The target was a DUF5611 domain-containing protein.

Target sequence: MARDYPVKKGIDISLEAIATKCREFSGDVKVSQKSVTLAIPGIKRLEISINGKNLAIETENDTDFKDFAQTIKIYNNLVESITGYSSKERKKKFGKI

Starting minibinder sequence: SEENELSEEEREVIEEALLEILKIIAEENGEDEEFVEEFARDIAKRMNKDEVVEAFEILMKKNPEYRDVFERALEILKEFFAQ

Backbone model:
């Protein structure tokens, strides 16, 4: 279930730059040679990798955390942080991404 | 138990209900529709009846401006599950 996200020009998408931003969302961010991995409430594994100029995100959800609205809000904030685009900007510029 | 498991038809109804509610709560404008759709589908597929009731109760409690909608939905779901 990987989703591909465009990145705003000028945003550093090296894995370490991504990991630094992700540490604002989780205290246990893991960096490998190919991806950054963390958890947020409602998503037990969130894996971010570089796909050319884009970031690819794969999620494994956690049904034990039942405040699903909070999960969606946190996810959108995280994607905005690492890509430089809010969900509104993505919809406006790229359509239904 | 198996009576606590959702049928395939029940999961489809729950998925559609969750999608509508989550879009409303997360302020639908600019929301990542693909993520929300995939998220709703995945959690509807994996929850049992008790978990669905718990999730709707939590959503209602955390989003009190939509309480009447959630209370009605919960009543319908509990009647549906009791059949």

All structures and binding outcomes described here were predicted by computation, and none was measured in an assay.

The first variant, p.Leu18Met + p.Phe35Glu + p.Arg46His, underperformed the starting design in silico by a wide margin. It could not be placed on the target with confidence, so only the old contacts offered clues. In the binder's second helix, Phe35 had packed against target Arg3, Ile43, Ile72 and Tyr75, while Arg46 had rested on target Thr63 and hydrogen-bonded to the backbone of Asn61. Binder Leu18, in the first helix, had only grazed target Phe68. A carboxylate in the largely nonpolar site of Phe35 was a plausible cause, although the three edits could not be judged separately.

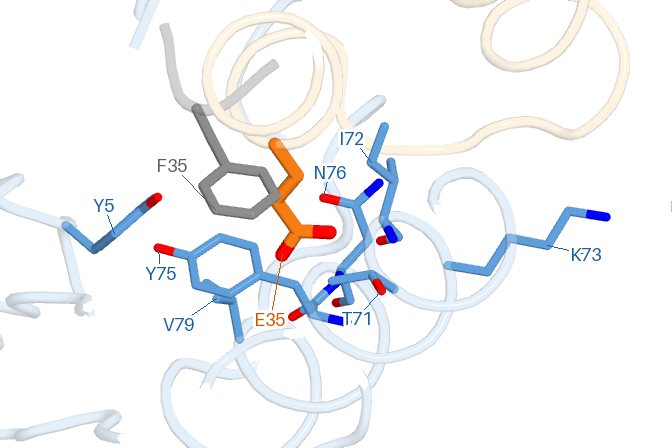
The p.Phe35Glu edit laid onto the earlier design's pose near target Tyr5, Ile72 and Tyr75, with the old side chain in gray, the new one in orange and target residues in blue. In every panel, a dashed line is a polar contact in that particular model; a bond that most other predictions lack is treated as absent in the text.

With p.Gly30Asp + p.Phe35Glu + p.Arg46Leu, the modelled interaction was also much weaker than the starting design's, and no reliable pose emerged. Binder Gly30, in the loop after the first helix, had made a backbone hydrogen bond to target Ser87. Aspartate might have restricted that turn, and leucine at binder position 46 had no side-chain donor to replace arginine's. The edit shared with the previous variant, p.Phe35Glu, remained a suspect without being isolated.

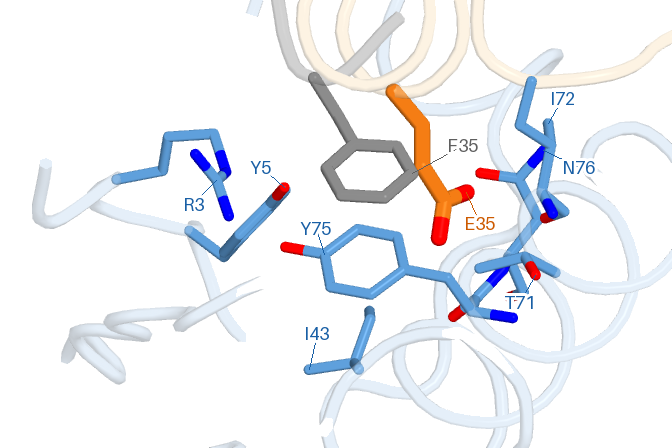
The p.Phe35Glu edit laid onto the earlier design's pose, with target Arg3, Ile43, Ile72 and Tyr75.

The single edit p.Phe35Met fell far short of the starting design in silico. Methionine still reached target Arg3, Ile43 and Tyr75, but no longer packed against Ile72. Farther along the helix, binder Ile43 lost target Thr63, and binder Arg46 lost its hydrogen bond to the target's Asn61 backbone. Nonpolar character alone was evidently not enough. The broad, rigid ring probably filled this site and seated the helix in a way that a flexible chain could not.

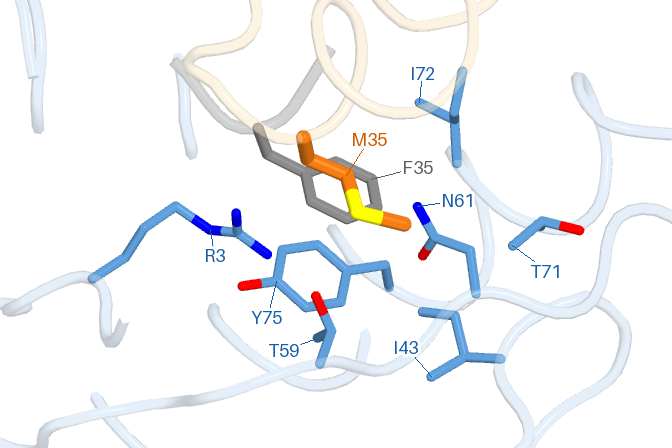
The p.Phe35Met edit beside target Arg3, Ile43, Ile72 and Tyr75.

Next, p.Asp42Leu made the modelled interaction much weaker than that of the starting design, still the incumbent. Binder Asp42, in the second helix, had hydrogen-bonded to Asn61 on a target strand. Leucine could not make that bond and brought nonpolar bulk up to a polar amide. Either might have mattered, but the variant gave no trustworthy pose in which to check.

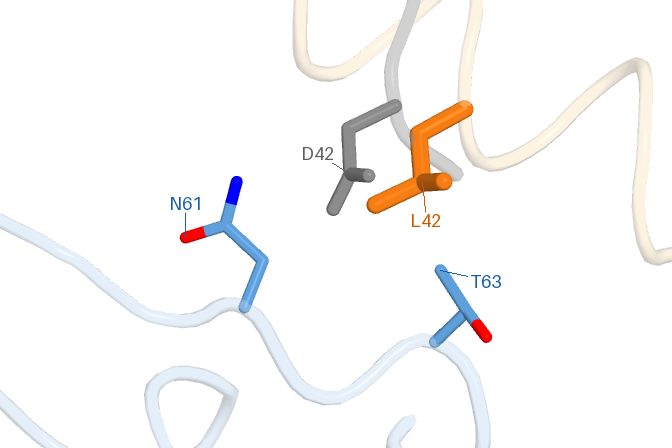
The p.Asp42Leu edit with target Asn61 and Thr63.

The variant p.Glu38Gln + p.Met47His + p.Glu51Asp underperformed the incumbent heavily in silico, and its position on the target was uncertain. Binder Glu38 had formed a salt bridge with target Arg3. Binder Met47, in the loop before the third helix, had packed against target Thr63, Lys66 and Phe68, and binder Glu51 had paired with Lys66 while lying near the like-charged Asp64. The edits removed a charge, made a nonpolar contact more polar and shortened an acidic side chain. Their individual costs were unknown.

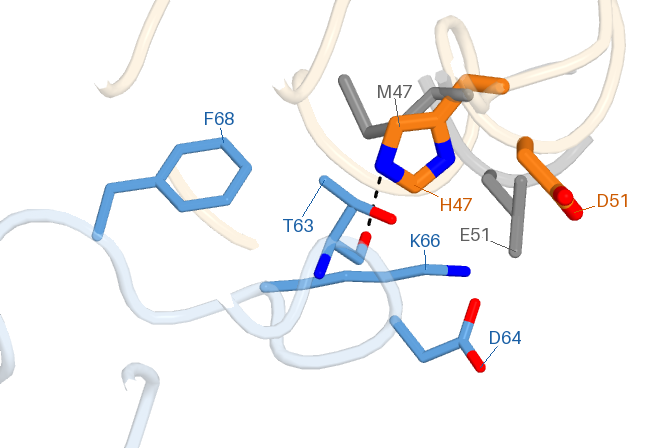
The p.Met47His and p.Glu51Asp edits near target Thr63, Asp64, Lys66 and Phe68.

For p.Arg46Asp, the modelled interaction was weaker than the incumbent's. The short aspartate hardly reached target Thr63 and did not retain arginine's hydrogen bond to the Asn61 backbone. Binder Met47 also left Thr63, and binder Glu33 lost its salt bridge to target Lys91. Arginine had sat close to target Lys44, but relieving that like-charge pairing did not compensate. Its reach and hydrogen-bonding group seemed to be worth more than any repulsion cost.

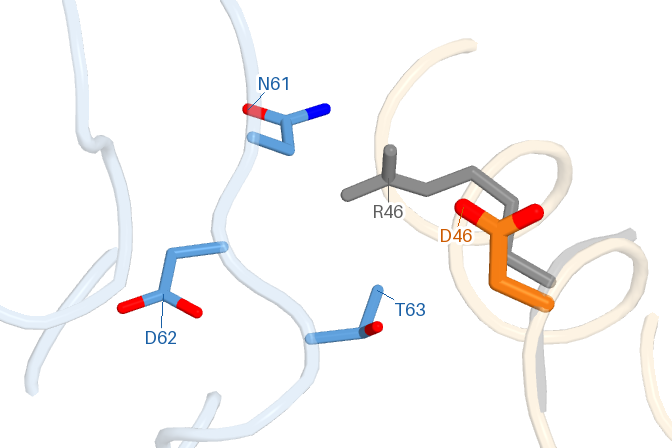
The p.Arg46Asp edit beside target Asn61, Asp62 and Thr63.

The edit p.Glu34Gly outperformed the starting design in silico and was carried forward into a new incumbent. Near the start of the binder's second helix, Glu34 had packed against target Arg3, whereas glycine only brushed Arg3, Lys96 and Ile97. The gains appeared in its neighbours: binder Asp32 formed a salt bridge with Arg3, and binder Phe35 reached target Met1. Glycine usually destabilises a helix, but removing this side chain may have let the surrounding residues settle better against the target's N-terminal end.

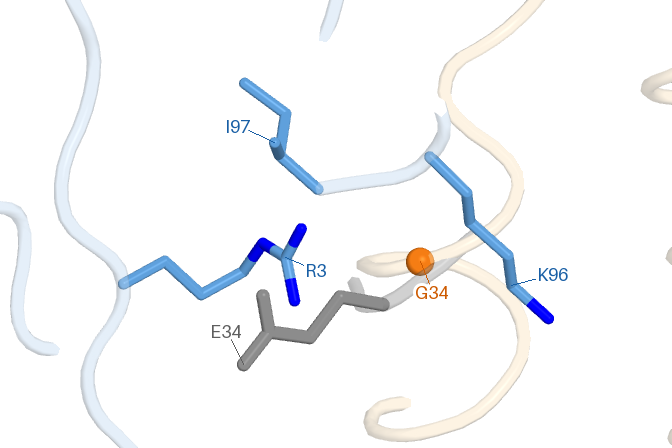
The p.Glu34Gly edit with target Arg3, Lys96 and Ile97.

On that background, p.Glu38Ser weakened the modelled interaction. In the incumbent, binder Glu38 packed against target Met1 and Arg3 and formed a salt bridge with the latter. Serine kept no stable contact with the target, and the bridge from binder Asp32 to Arg3 disappeared as well. New contacts, including binder Leu18 against target Phe68, did not make up the difference. In this arrangement, the long acidic side chain appeared to help hold Arg3.

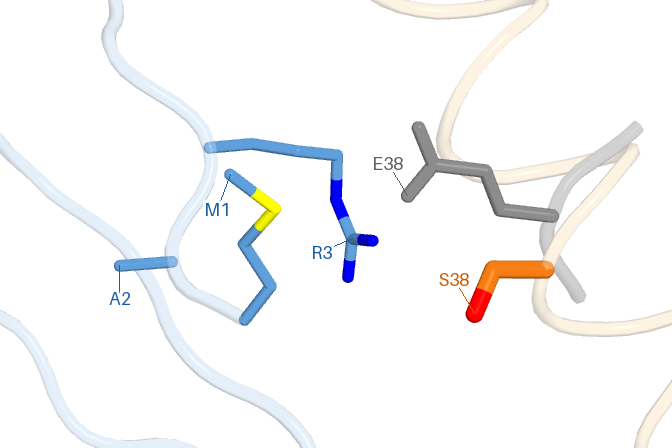
The p.Glu38Ser edit near target Met1, Ala2 and Arg3.

The variant p.Asp42Ser underperformed the incumbent in silico. Serine preserved the hydrogen bond to target Asn61, so the local contact did not explain the result. Elsewhere, binder Glu31 stopped packing against target Ile72 and Asn76, and binder Phe35 lost target Met1. A small change in how the helix sat was one possible reading.

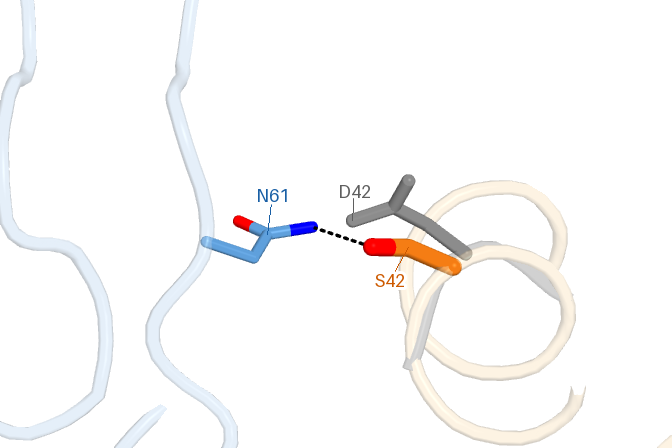
The p.Asp42Ser edit beside target Asn61.

With p.Leu59Asn, the modelled interaction stayed about level with the incumbent's, and the edit was not kept. Leu59, in the binder's third helix, had packed against target Asp67 and Phe68. Asparagine retained that packing and added hydrogen bonds to the backbone of target Lys66, Phe68 and Ala69, where a target helix begins. The pose shifted, bringing binder Leu18 onto target Phe68 and binder Ile25 onto Ile72, while binder Leu22 left Phe68. The new bonds may simply have offset the lost packing and the cost of taking an amide out of water.

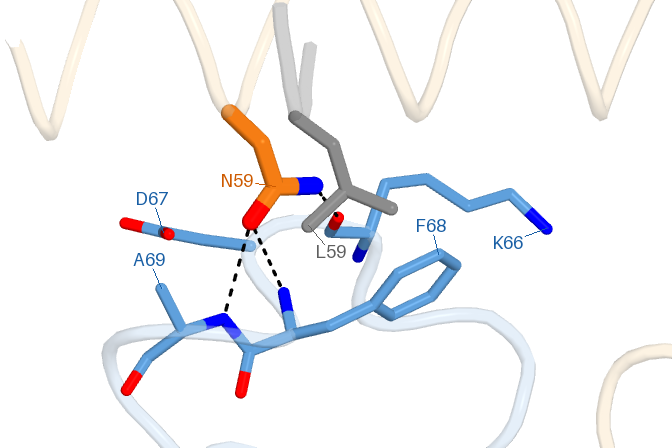
The p.Leu59Asn edit with target Lys66, Asp67, Phe68 and Ala69.

The isomeric swap p.Leu22Ile gave a weaker modelled interaction than the incumbent. Both side chains packed from the binder's first helix against target Phe68 and Ile72. The following loop changed, however: binder Glu31 lost target Ile72 and Asn76, and binder Asp32 lost a backbone hydrogen bond to target Ser87, although the first helix gained some contacts. Isoleucine branches closer to the backbone and may have nudged that helix, but the contacts gave no clear cause.

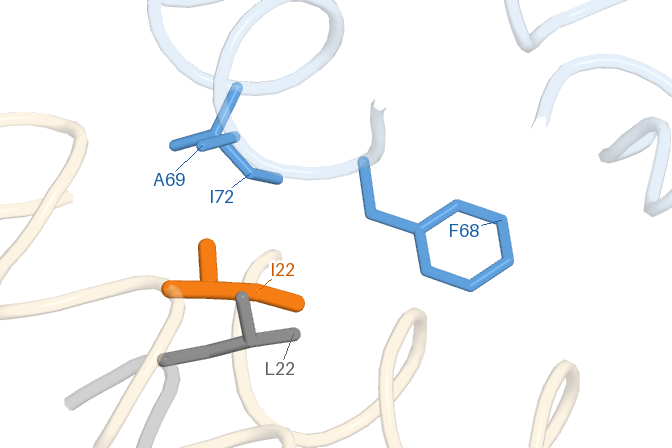
The p.Leu22Ile edit beside target Phe68, Ala69 and Ile72.

In silico, p.Phe39Met + p.Asp42Ser + p.Ile43Phe outperformed the incumbent and replaced it, with Gly34 retained. All three edits lay in the binder's second helix. Met39 kept phenylalanine's packing against target Phe68, Thr71 and Ile72 but gave up Asn61. Ser42 packed against Asn61 without the former hydrogen bond, and Phe43 occupied isoleucine's place against target Thr63 and Phe68. Binder Asn29 gained contacts with target Ala69, Ile72 and Lys73, while binder Leu22 and Glu31 lost Ile72.

Moving the aromatic bulk one helical turn along may have improved the fit around target Phe68, though no single edit could be credited. Because p.Asp42Ser had underperformed alone, either its effect depended on its neighbours or they outweighed its cost.

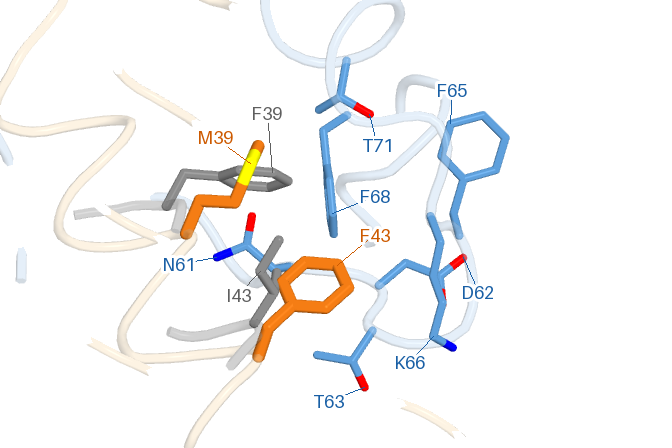
The p.Phe39Met and p.Ile43Phe edits near target Asn61, Thr63, Phe68 and Thr71.

Against this new incumbent, p.Ile25Leu + p.Val36Glu + p.Glu38Ser produced a far weaker modelled interaction. Binder Leu25 packed against target Ala69 as isoleucine had. Binder Ser38 hydrogen-bonded to target Asn61, which glutamate had only skimmed. At binder position 36, valine had packed against target Ile72, and glutamate scarcely touched it. Binder Asn29 also lost Ala69 and Ile72, and binder Glu54 lost its salt bridge to target Lys66. A charge facing the nonpolar Ile72 was the likeliest problem on chemical grounds, but it was not tested alone.

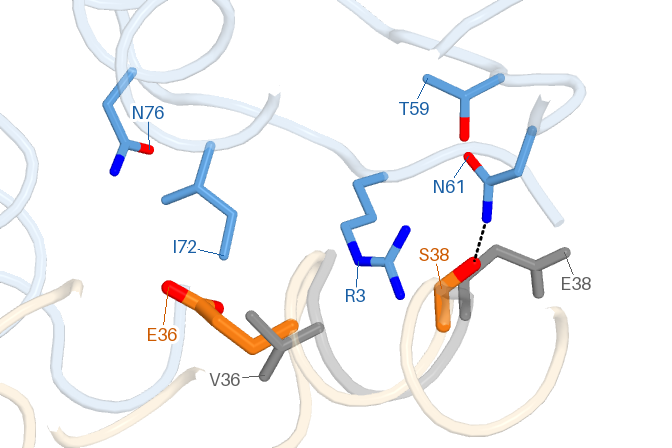
The p.Glu38Ser and p.Val36Glu edits with target Arg3, Thr59, Asn61 and Ile72.

Applied alone to the same incumbent, p.Glu38Ser left the modelled interaction essentially unchanged and was not adopted. Binder Glu38 now made only glancing contact with target Arg3, Thr59 and Asn61. Serine hydrogen-bonded to Asn61 through both side chain and backbone, and binder Phe35 gained target Thr71. The same edit had been costly when it removed a salt bridge to Arg3, and here there was apparently little to lose. The result also pointed to the edits at binder positions 25 and 36 as the source of the preceding variant's large drop.

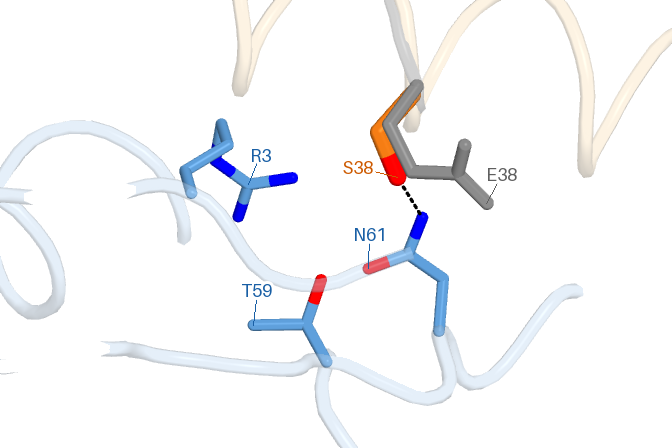
The p.Glu38Ser edit beside target Arg3, Thr59 and Asn61.

The edit p.Arg46Gln underperformed the incumbent in silico. Glutamine packed against target Thr63 just as arginine did, but binder Glu54 lost both its packing and its salt bridge with target Lys66. Since aspartate had also fared worse here, arginine's length or positive charge may have helped organise this end of the interface. Its direct contact alone did not account for the preference.

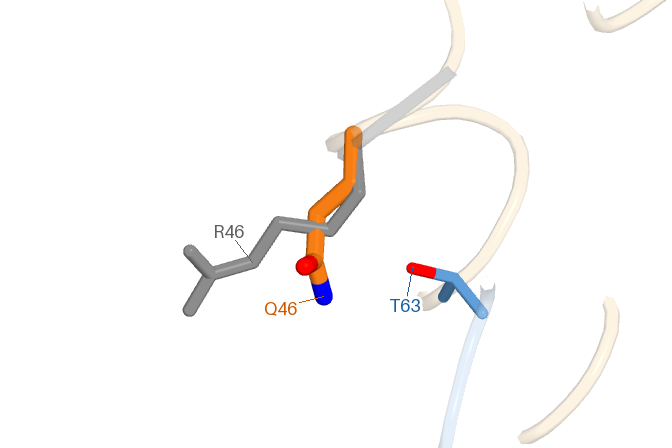
The p.Arg46Gln edit with target Thr63.

With p.Ile58Pro, the modelled interaction became weaker than the incumbent's. Ile58, in the binder's third helix, had packed against target Lys66, whereas proline made no lasting contact. On either side, binder Ala55 lost target Phe68 and binder Lys62 lost its packing against target Asp67. Proline lacks the backbone NH that a helix needs, so it probably distorted this segment as well as removing a contact.

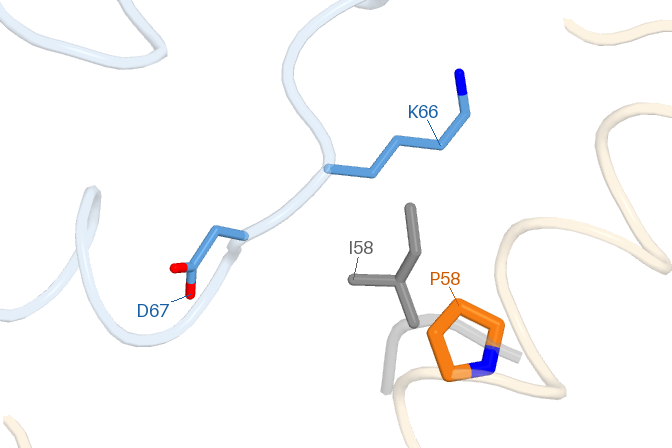
The p.Ile58Pro edit near target Lys66 and Asp67.

The best design overall carried p.Glu34Gly + p.Phe39Met + p.Asp42Ser + p.Ile43Phe. It outperformed the starting design in silico by a wide margin, and its interface was predicted with confidence.

Final minibinder sequence: SEENELSEEEREVIEEALLEILKIIAEENGEDEGFVEEMARSFAKRMNKDEVVEAFEILMKKNPEYRDVFERALEILKEFFAQ

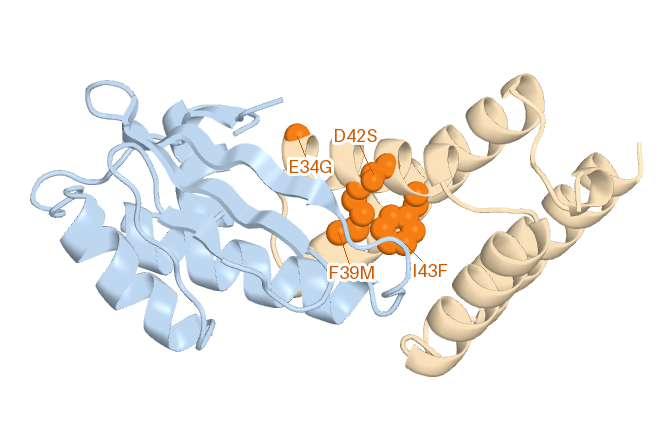
The whole final complex, with the target in pale blue, the binder in pale orange and the side chains that differ from the start as orange spheres.

Taken together, the predictions favored a binder that covered target Phe68 and Ile72 with well-fitted nonpolar side chains. Binder Leu18, Leu22, Met39, Phe43, Ala55 and Leu59 surrounded Phe68, while binder Asn29, Phe35, Val36 and Met39 met Ile72. Shape mattered as well as hydrophobicity: the models preferred phenylalanine to methionine at binder position 35, and leucine to isoleucine at 22. Met39, Ser42 and Phe43 were supported only as a set, and glycine was preferred to glutamate at 34.

Around that core, the favored design paired binder Glu31 with target Lys91, Asp32 with Arg90 and Tyr5, Glu54 with Lys66, and Lys62 with Asp67, although these pairings were not tested by direct edits. Arginine remained the best residue tried at binder position 46. An acid at 38 appeared useful only while it bridged to target Arg3, and 59 tolerated an amide that bonded to the target backbone. The predictions argued against leucine at binder position 42, proline at 58 and, less directly, acidic side chains at 35 or 36, where the binder faced the target's nonpolar surface.